The target is a histidine kinase from Flavobacteriaceae, or possibly one domain of it.

Target sequence: MTEQPNLSYIHQLSGGDKNFEEKLLIVLKHELPEEITQYRKNLKKKEFDAASSNIHKIKHKISILGLEKSYKVAEAYEDELREGNDDRAREFEEILRTMLAFIQQT

The binder is an antibody Fv, with heavy-chain and light-chain starting sequences: VH: QVQLVQSGAEVKKPGASVKVSCKASGYIFTYYMFNWMRQAPGQGLEWMGWIISFGGYTTYADKFQGRVTFTLDTSISTAYMELSRLRSDDTAVYYCARDEIIAFVPEYWGQGTLVTVSS VL: DVVMTQSPLSLPVTLGQPASISCRSSQSTRLSFFIPEDHWYLQKPGQSPQLLIYLESSRDSGVPDRFSGSGSGTDFTLKISRVEAEDVGVYYCMQDLNMRDTFGQGTKLEIK

Co-folded model of the target and the binder:
Amino acid sequence: MTEQPNLSYIHQLSGGDKNFEEKLLIVLKHELPEEITQYRKNLKKKEFDAASSNIHKIKHKISILGLEKSYKVAEAYEDELREGNDDRAREFEEILRTMLAFIQQT
Amino acid sequence: QVQLVQSGAEVKKPGASVKVSCKASGYIFTYYMFNWMRQAPGQGLEWMGWIISFGGYTTYADKFQGRVTFTLDTSISTAYMELSRLRSDDTAVYYCARDEIIAFVPEYWGQGTLVTVSS
Amino acid sequence: DVVMTQSPLSLPVTLGQPASISCRSSQSTRLSFFIPEDHWYLQKPGQSPQLLIYLESSRDSGVPDRFSGSGSGTDFTLKISRVEAEDVGVYYCMQDLNMRDTFGQGTKLEIK
Repeated sequence: MTEQPNLSYIHQLSGGDKNFEEKLLIVLKHELPEEITQYRKNLKKKEFDAASSNIHKIKHKISILGLEKSYKVAEAYEDELREGNDDRAREFEEILRTMLAFIQQT
Repeated sequence: QVQLVQSGAEVKKPGASVKVSCKASGYIFTYYMFNWMRQAPGQGLEWMGWIISFGGYTTYADKFQGRVTFTLDTSISTAYMELSRLRSDDTAVYYCARDEIIAFVPEYWGQGTLVTVSS
Repeated sequence: DVVMTQSPLSLPVTLGQPASISCRSSQSTRLSFFIPEDHWYLQKPGQSPQLLIYLESSRDSGVPDRFSGSGSGTDFTLKISRVEAEDVGVYYCMQDLNMRDTFGQGTKLEIK
């Protein structure tokens, strides 16, 4: 079954405070697109250490959107990039597209 | 890298208040939080609460509710912890730690501020 | 409040040998079905705590791969595959369920 982004983790973190939850969503909508943009730039230039550092930050957004399997992929990819291996780039790109589509609709 | 620099050691008498500052420098995020912890001599770490950079949201550990106040000056990236009605068992090293709001895990820690409460 | 209970509290280890530290929480640290909320810190002598492992198994930046974390909701383990002299200090597990942190009592790792 394909996992889907969701707000269950954000709901639990906010303790049911909807105003706090809205502000967390604003932070997510602001930060994630910028982090993805920097990752894509660094990957295109083959700046793999920088791209790996971008993934480190993006992992936090993967985690908060409840994407456990995608988090494991990101964790592995981060390490592989630091070793010069970008084999997971397509797989990771699909994760990014799913996250962006979700936050745009939310 | 983010660096956190705390104010210097303080010696206080029982019943007084102390205000510890924590200034962040280096890589600056738009949205962030500060956690406060303390460590009594020879003891483990104890969480006191947090404050975040928007909305004035704070949380205090139950033990400190009513005695501790966190404030934040976002224009200079500085957090403050004020603990009132000090007792001798408040003697501890007080730490601030900062992280991105989304991460919620204290990653960058200050050097600590020793507060000694003695009669 | 969630109580974190570490064992052992004192851990003498021979250089080059593995070490293992256990932590048990009084409640599950997984808020959603998949997101663990347990973390590990090292406080070296005279230093501030430093993050080692977050979200149960993720190493913080710059942490050697000889450190690993695992868990099962209430039972967590930090492993050091080969102890080095620089690993001396006090190890704390921590949980942040509902954004309210609690630390374990600490485990003092020493070279014997």

The site is mostly helical. It includes the target's Y9 and Q12, a stretch from F20 to E35, and another from H56 to Y71. Numbering is sequential along each chain and follows no antibody scheme. Every structure here is computed, and every verdict on binding comes from a predicted interface rather than a measurement.

The reference is the best design so far. Initially it is the starting antibody, which cannot be placed reliably on the target.

## Design 1

What does F to A at heavy-chain position 54, in CDR-H2, do? Without a reliable pose, the ring's contacts are unknown.

The edit is predicted to be damaging and is dropped. Losing nonpolar surface may be the cost, but the pose remains too uncertain to tell.

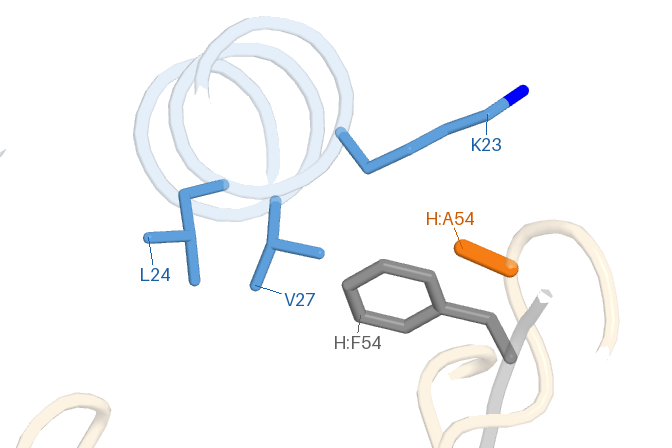
Heavy-chain F to A at position 54, with the old side chain gray, the new one orange, and target K23, L24 and V27 blue. Here and below, any dashes link polar atoms that lie close in one sampled model; the description keeps to bonds found in a majority of the models.

## Design 2

The contacts of heavy-chain T30, in CDR-H1, are also unknown. How does T to R at position 30 fare?

It is predicted to be tolerated, leaving the reference unchanged. R30 only grazes target H30, probably too lightly to matter.

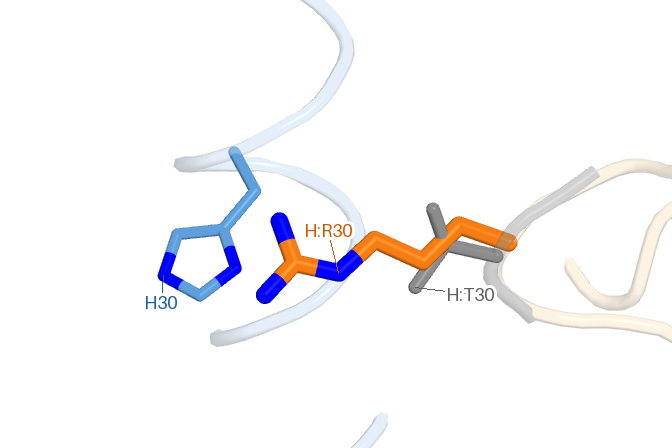
Heavy-chain T to R at position 30, with target H30.

## Design 3

What follows from I to F at heavy-chain position 102, a CDR-H3 residue with no established contacts?

A predicted gain makes this the reference. F102 settles against target L24, V27, L28 and I64. The larger ring probably fills this hydrophobic patch more fully, helping to anchor the antibody.

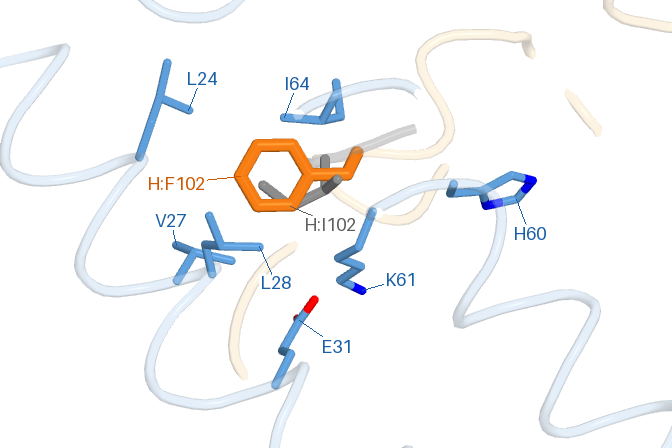
Heavy-chain I to F at position 102, with target L24, V27, L28 and I64.

## Design 4

In light-chain CDR-L2, S57 brushes target E75, while S58 hydrogen-bonds to target Y71 and E75. What happens with S to F at position 57 and S to K at position 58?

The pair is predicted to be neutral and is not kept. F57 finds no lasting partner. K58 forms a salt bridge with E75 but sits near target K59, so attraction and repulsion may cancel. Elsewhere, light-chain F34 replaces light-chain L55 against Y71, and light-chain Y54 loses its hydrogen bond to K59.

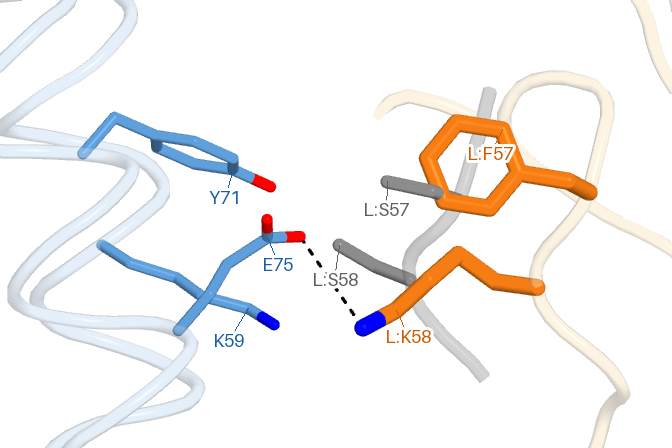
Light-chain S to F at position 57 and S to K at position 58, with target K59, Y71 and E75.

## Design 5

Heavy-chain Y57, in CDR-H2, rests on target F20 and hydrogen-bonds to its backbone. What does Y to K at position 57 bring?

It brings a predicted loss, so Y57 stays. The pose becomes uncertain. Lysine gives up the ring, and its positive charge may be repelled by nearby target K23.

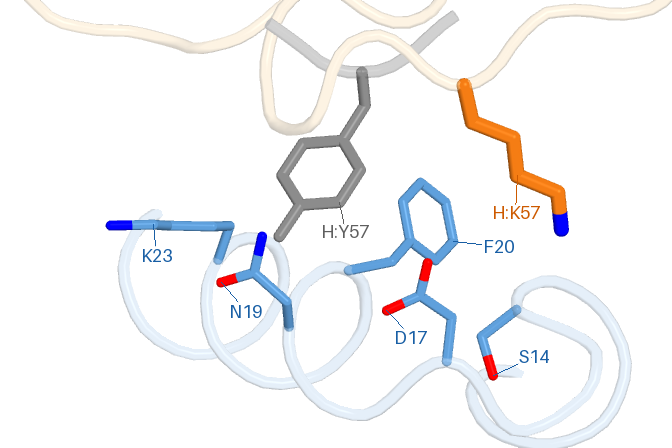
Heavy-chain Y to K at position 57, with target D17, N19, F20 and K23.

## Design 6

Light-chain N98, in CDR-L3, lies against target Q12 and hydrogen-bonds to it. How does N to S at position 98 compare?

The edit is predicted to be tolerated but is not retained. S98 hardly reaches Q12, heavy-chain F104 gains contact with target H60, and the light-chain contact shift of design 4 recurs. The bond to Q12 seems dispensable, or else is compensated.

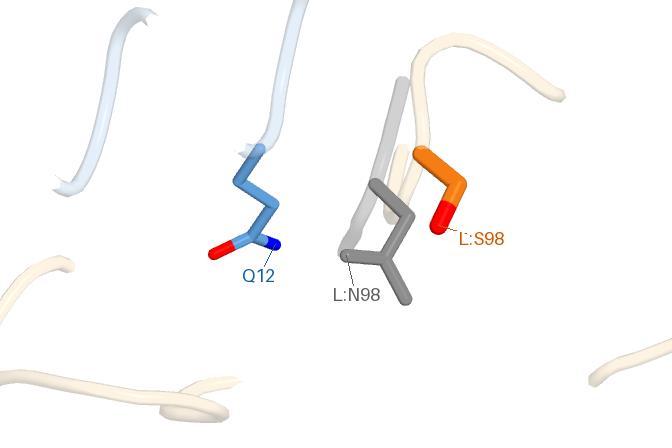
Light-chain N to S at position 98, with target Q12.

## Design 7

Heavy-chain Y31, in CDR-H1, lies across target V27, H30 and E31, while light-chain R59, in CDR-L2, has no steady partner. What comes of Y to K at position 31 with R to H at position 59?

The predicted loss is large, and both edits are discarded. No reliable pose remains. Removing the tyrosine's packing is the likelier cause, although this design cannot separate the edits.

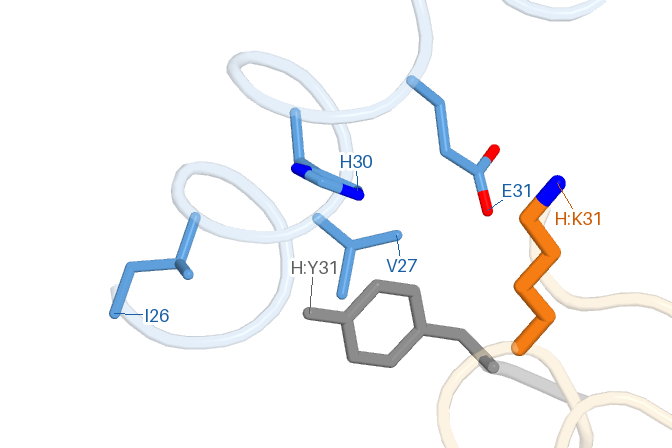
Heavy-chain Y to K at position 31, with target I26, V27, H30 and E31.

## Design 8

Heavy-chain A103, in CDR-H3, just reaches target H60. What is the effect of A to H at position 103?

Predicted binding is about the same, so A103 remains. H103 packs against H60 and hydrogen-bonds to it, but the cost of burying a polar ring may offset those contacts.

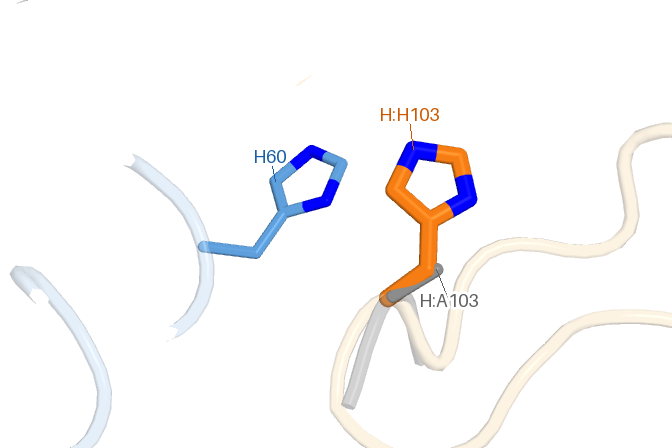
Heavy-chain A to H at position 103, with target H60.

## Design 9

Light-chain F33, in CDR-L1, contacts target Y9 and Q12. How does F to W at position 33 turn out?

The larger ring is predicted to be tolerated, and the reference stands. W33 keeps Y9 and exchanges Q12 for target S8, apparently an even trade. The shift from design 4 appears again, suggesting it is not specific to one edit.

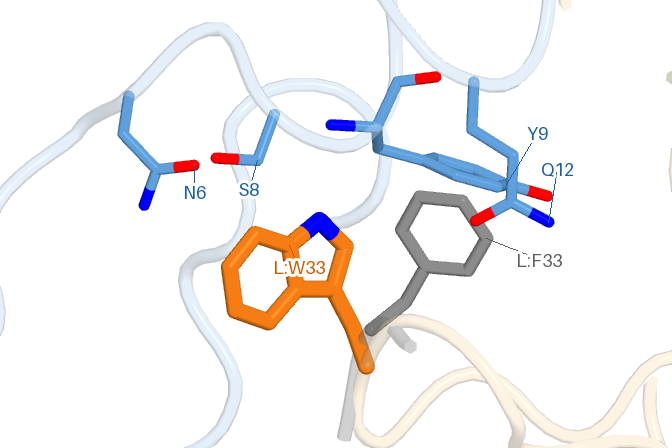
Light-chain F to W at position 33, with target N6, S8, Y9 and Q12.

## Design 10

Heavy-chain Y57 holds target F20. Heavy-chain E100, in CDR-H3, forms a salt bridge with target K57 but lies near the target's acidic E31 and E35. What results from Y to S at position 57 with E to Q at position 100?

The pair is predicted to be severely damaging and is dropped. The antibody can no longer be placed reliably. Serine lacks the ring and glutamine lacks the charge for a salt bridge, so either or both may be responsible.

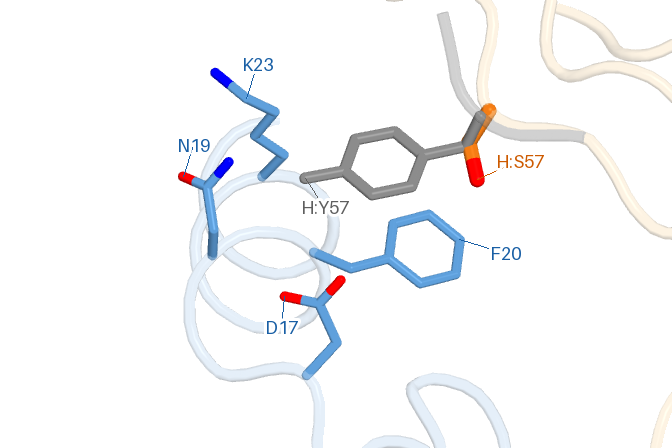
Heavy-chain Y to S at position 57, overlaid on the reference pose, with target D17, N19, F20 and K23.

## Design 11

What about Y to E at heavy-chain position 57, again replacing the side chain that meets target F20?

This edit is predicted to be tolerated, though the reference keeps Y57. E57 lies against F20 and forms a salt bridge with target K23, despite the like charge of target D17 nearby. The heavy-chain G55 backbone also bonds to K23, heavy-chain F54 moves from target V27 to I26, and the light-chain shift returns. Pairing with K23 may compensate for the ring, as lysine could not.

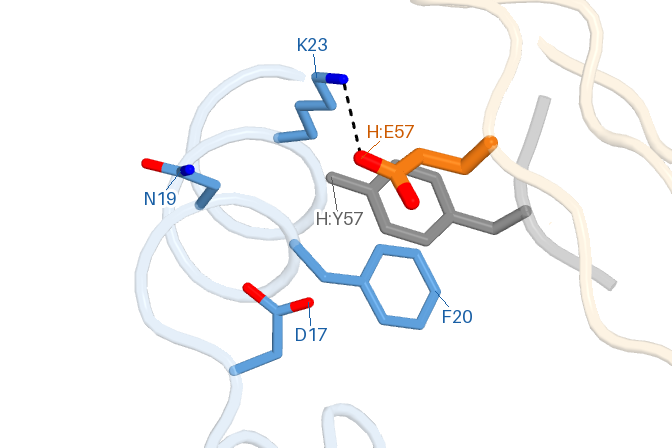
Heavy-chain Y to E at position 57, with target D17, N19, F20 and K23.

## Design 12

Light-chain S32, in CDR-L1, and light-chain N98 both hydrogen-bond to target Q12. What do S to N at position 32 and N to L at position 98 do together?

They are predicted to be advantageous, and both enter the reference. Each now packs against Q12 without a hydrogen bond. Packing may be worth more here than bonds that compete with water, but neither edit can be credited alone.

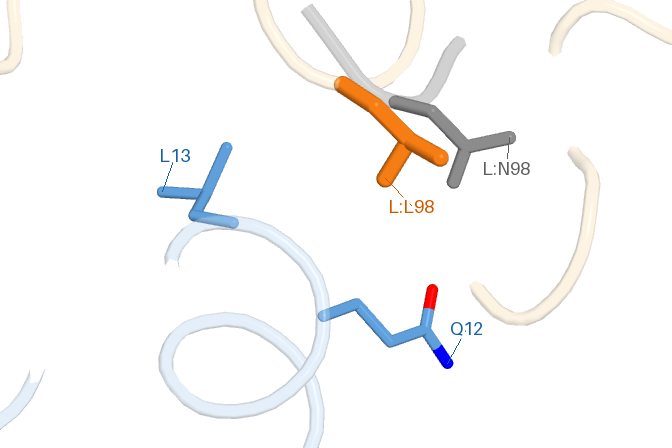
Light-chain N to L at position 98, with target Q12 and L13.

## Design 13

Heavy-chain F54 now rests against target K23 and V27. How does F to V at position 54 fare?

The result is a predicted gain, carried forward. V54 keeps both partners, so the contacts alone do not explain it. Valine may fit more easily than the ring while offering bulk that alanine lacked, though alanine was tried in a different background.

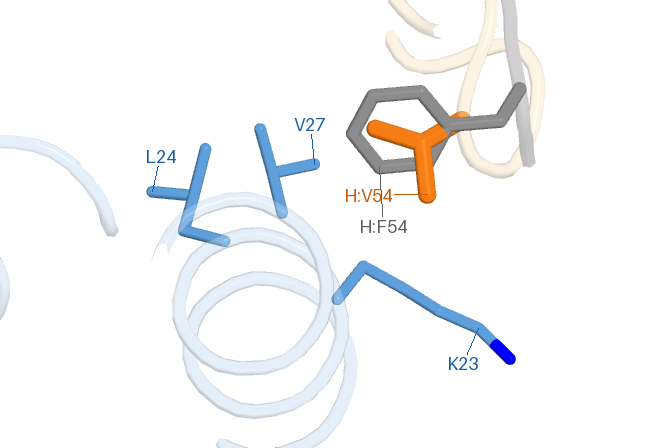
Heavy-chain F to V at position 54, with target K23, L24 and V27.

## Design 14

In this reference, heavy-chain Y31 covers target V27 and H30. What follows from Y to L at position 31?

A large predicted loss follows, and Y31 stays. L31 keeps only V27. Heavy-chain F104 also loses target H60, and light-chain F34 loses target L67. The tyrosine's reach may steady the wider interface, consistent with design 7.

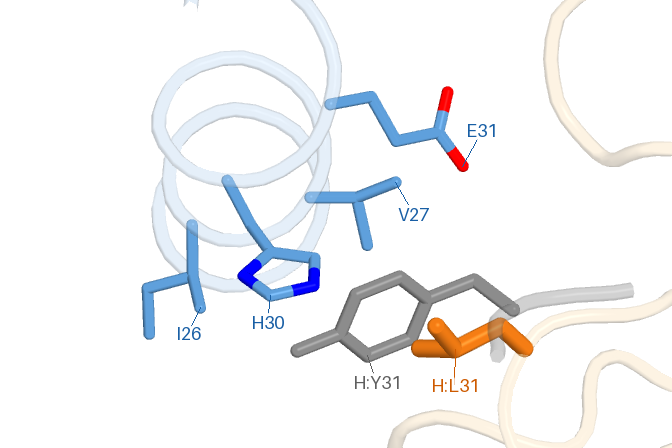
Heavy-chain Y to L at position 31, with target I26, V27, H30 and E31.

## Design 15

Neither heavy-chain I28, in CDR-H1, nor light-chain D38, in CDR-L1, steadily contacts the target. What happens with I to D at position 28 and D to L at position 38?

The pair is predicted to be advantageous and is kept. Neither new residue makes steady contact, but light-chain L31 now meets target S63, and light-chain N32 hydrogen-bonds to the backbone of target S63 and I64. An indirect adjustment of CDR-L1 is plausible, with each edit's share unknown.

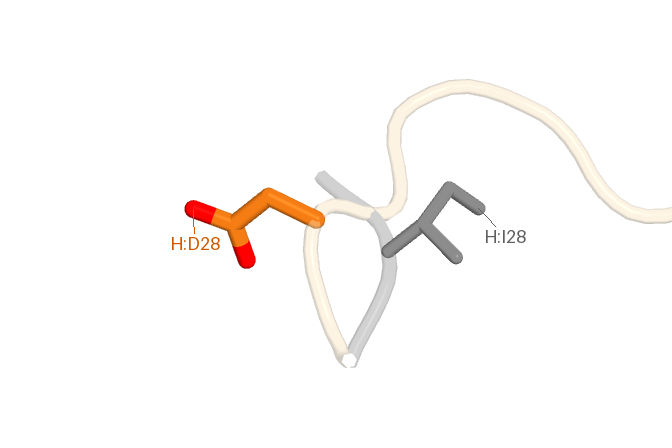
Heavy-chain I to D at position 28, with no target residue close enough to draw.

## What the predictions favor

Design 15 is the best overall, a large predicted gain over the start, with a moderately confident interface. It carries heavy-chain D28, V54 and F102 and light-chain N32, L38 and L98.

Final sequences: VH: QVQLVQSGAEVKKPGASVKVSCKASGYDFTYYMFNWMRQAPGQGLEWMGWIISVGGYTTYADKFQGRVTFTLDTSISTAYMELSRLRSDDTAVYYCARDEIFAFVPEYWGQGTLVTVSS VL: DVVMTQSPLSLPVTLGQPASISCRSSQSTRLNFFIPELHWYLQKPGQSPQLLIYLESSRDSGVPDRFSGSGSGTDFTLKISRVEAEDVGVYYCMQDLLMRDTFGQGTKLEIK

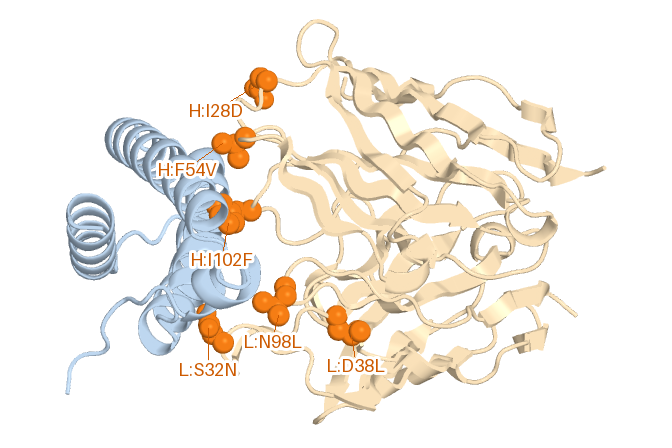
The final complex, with the target pale blue, the binder pale orange, and side chains that differ from the start as orange spheres.

The predictions favor nonpolar cover around target V27. On the heavy chain, that means an aromatic ring at 102, tyrosine at 31 and a compact hydrophobic residue at 54. Heavy-chain W50, I52 and Y57 surround target F20, with glutamate tolerated at 57. Heavy-chain E100 pairs with target K57, while the CDR-H3 backbone bonds to target H60.

On the light chain, the favored design sets nonpolar L98 against target Y9, Q12 and L13, aromatic F34 against the target's S63 to Y71 region, and polar N32 against the target backbone.

The predictions argue against alanine at heavy-chain 54, lysine at heavy-chain 57, replacing heavy-chain Y31, and removing the heavy-chain Y57 ring and E100 charge together.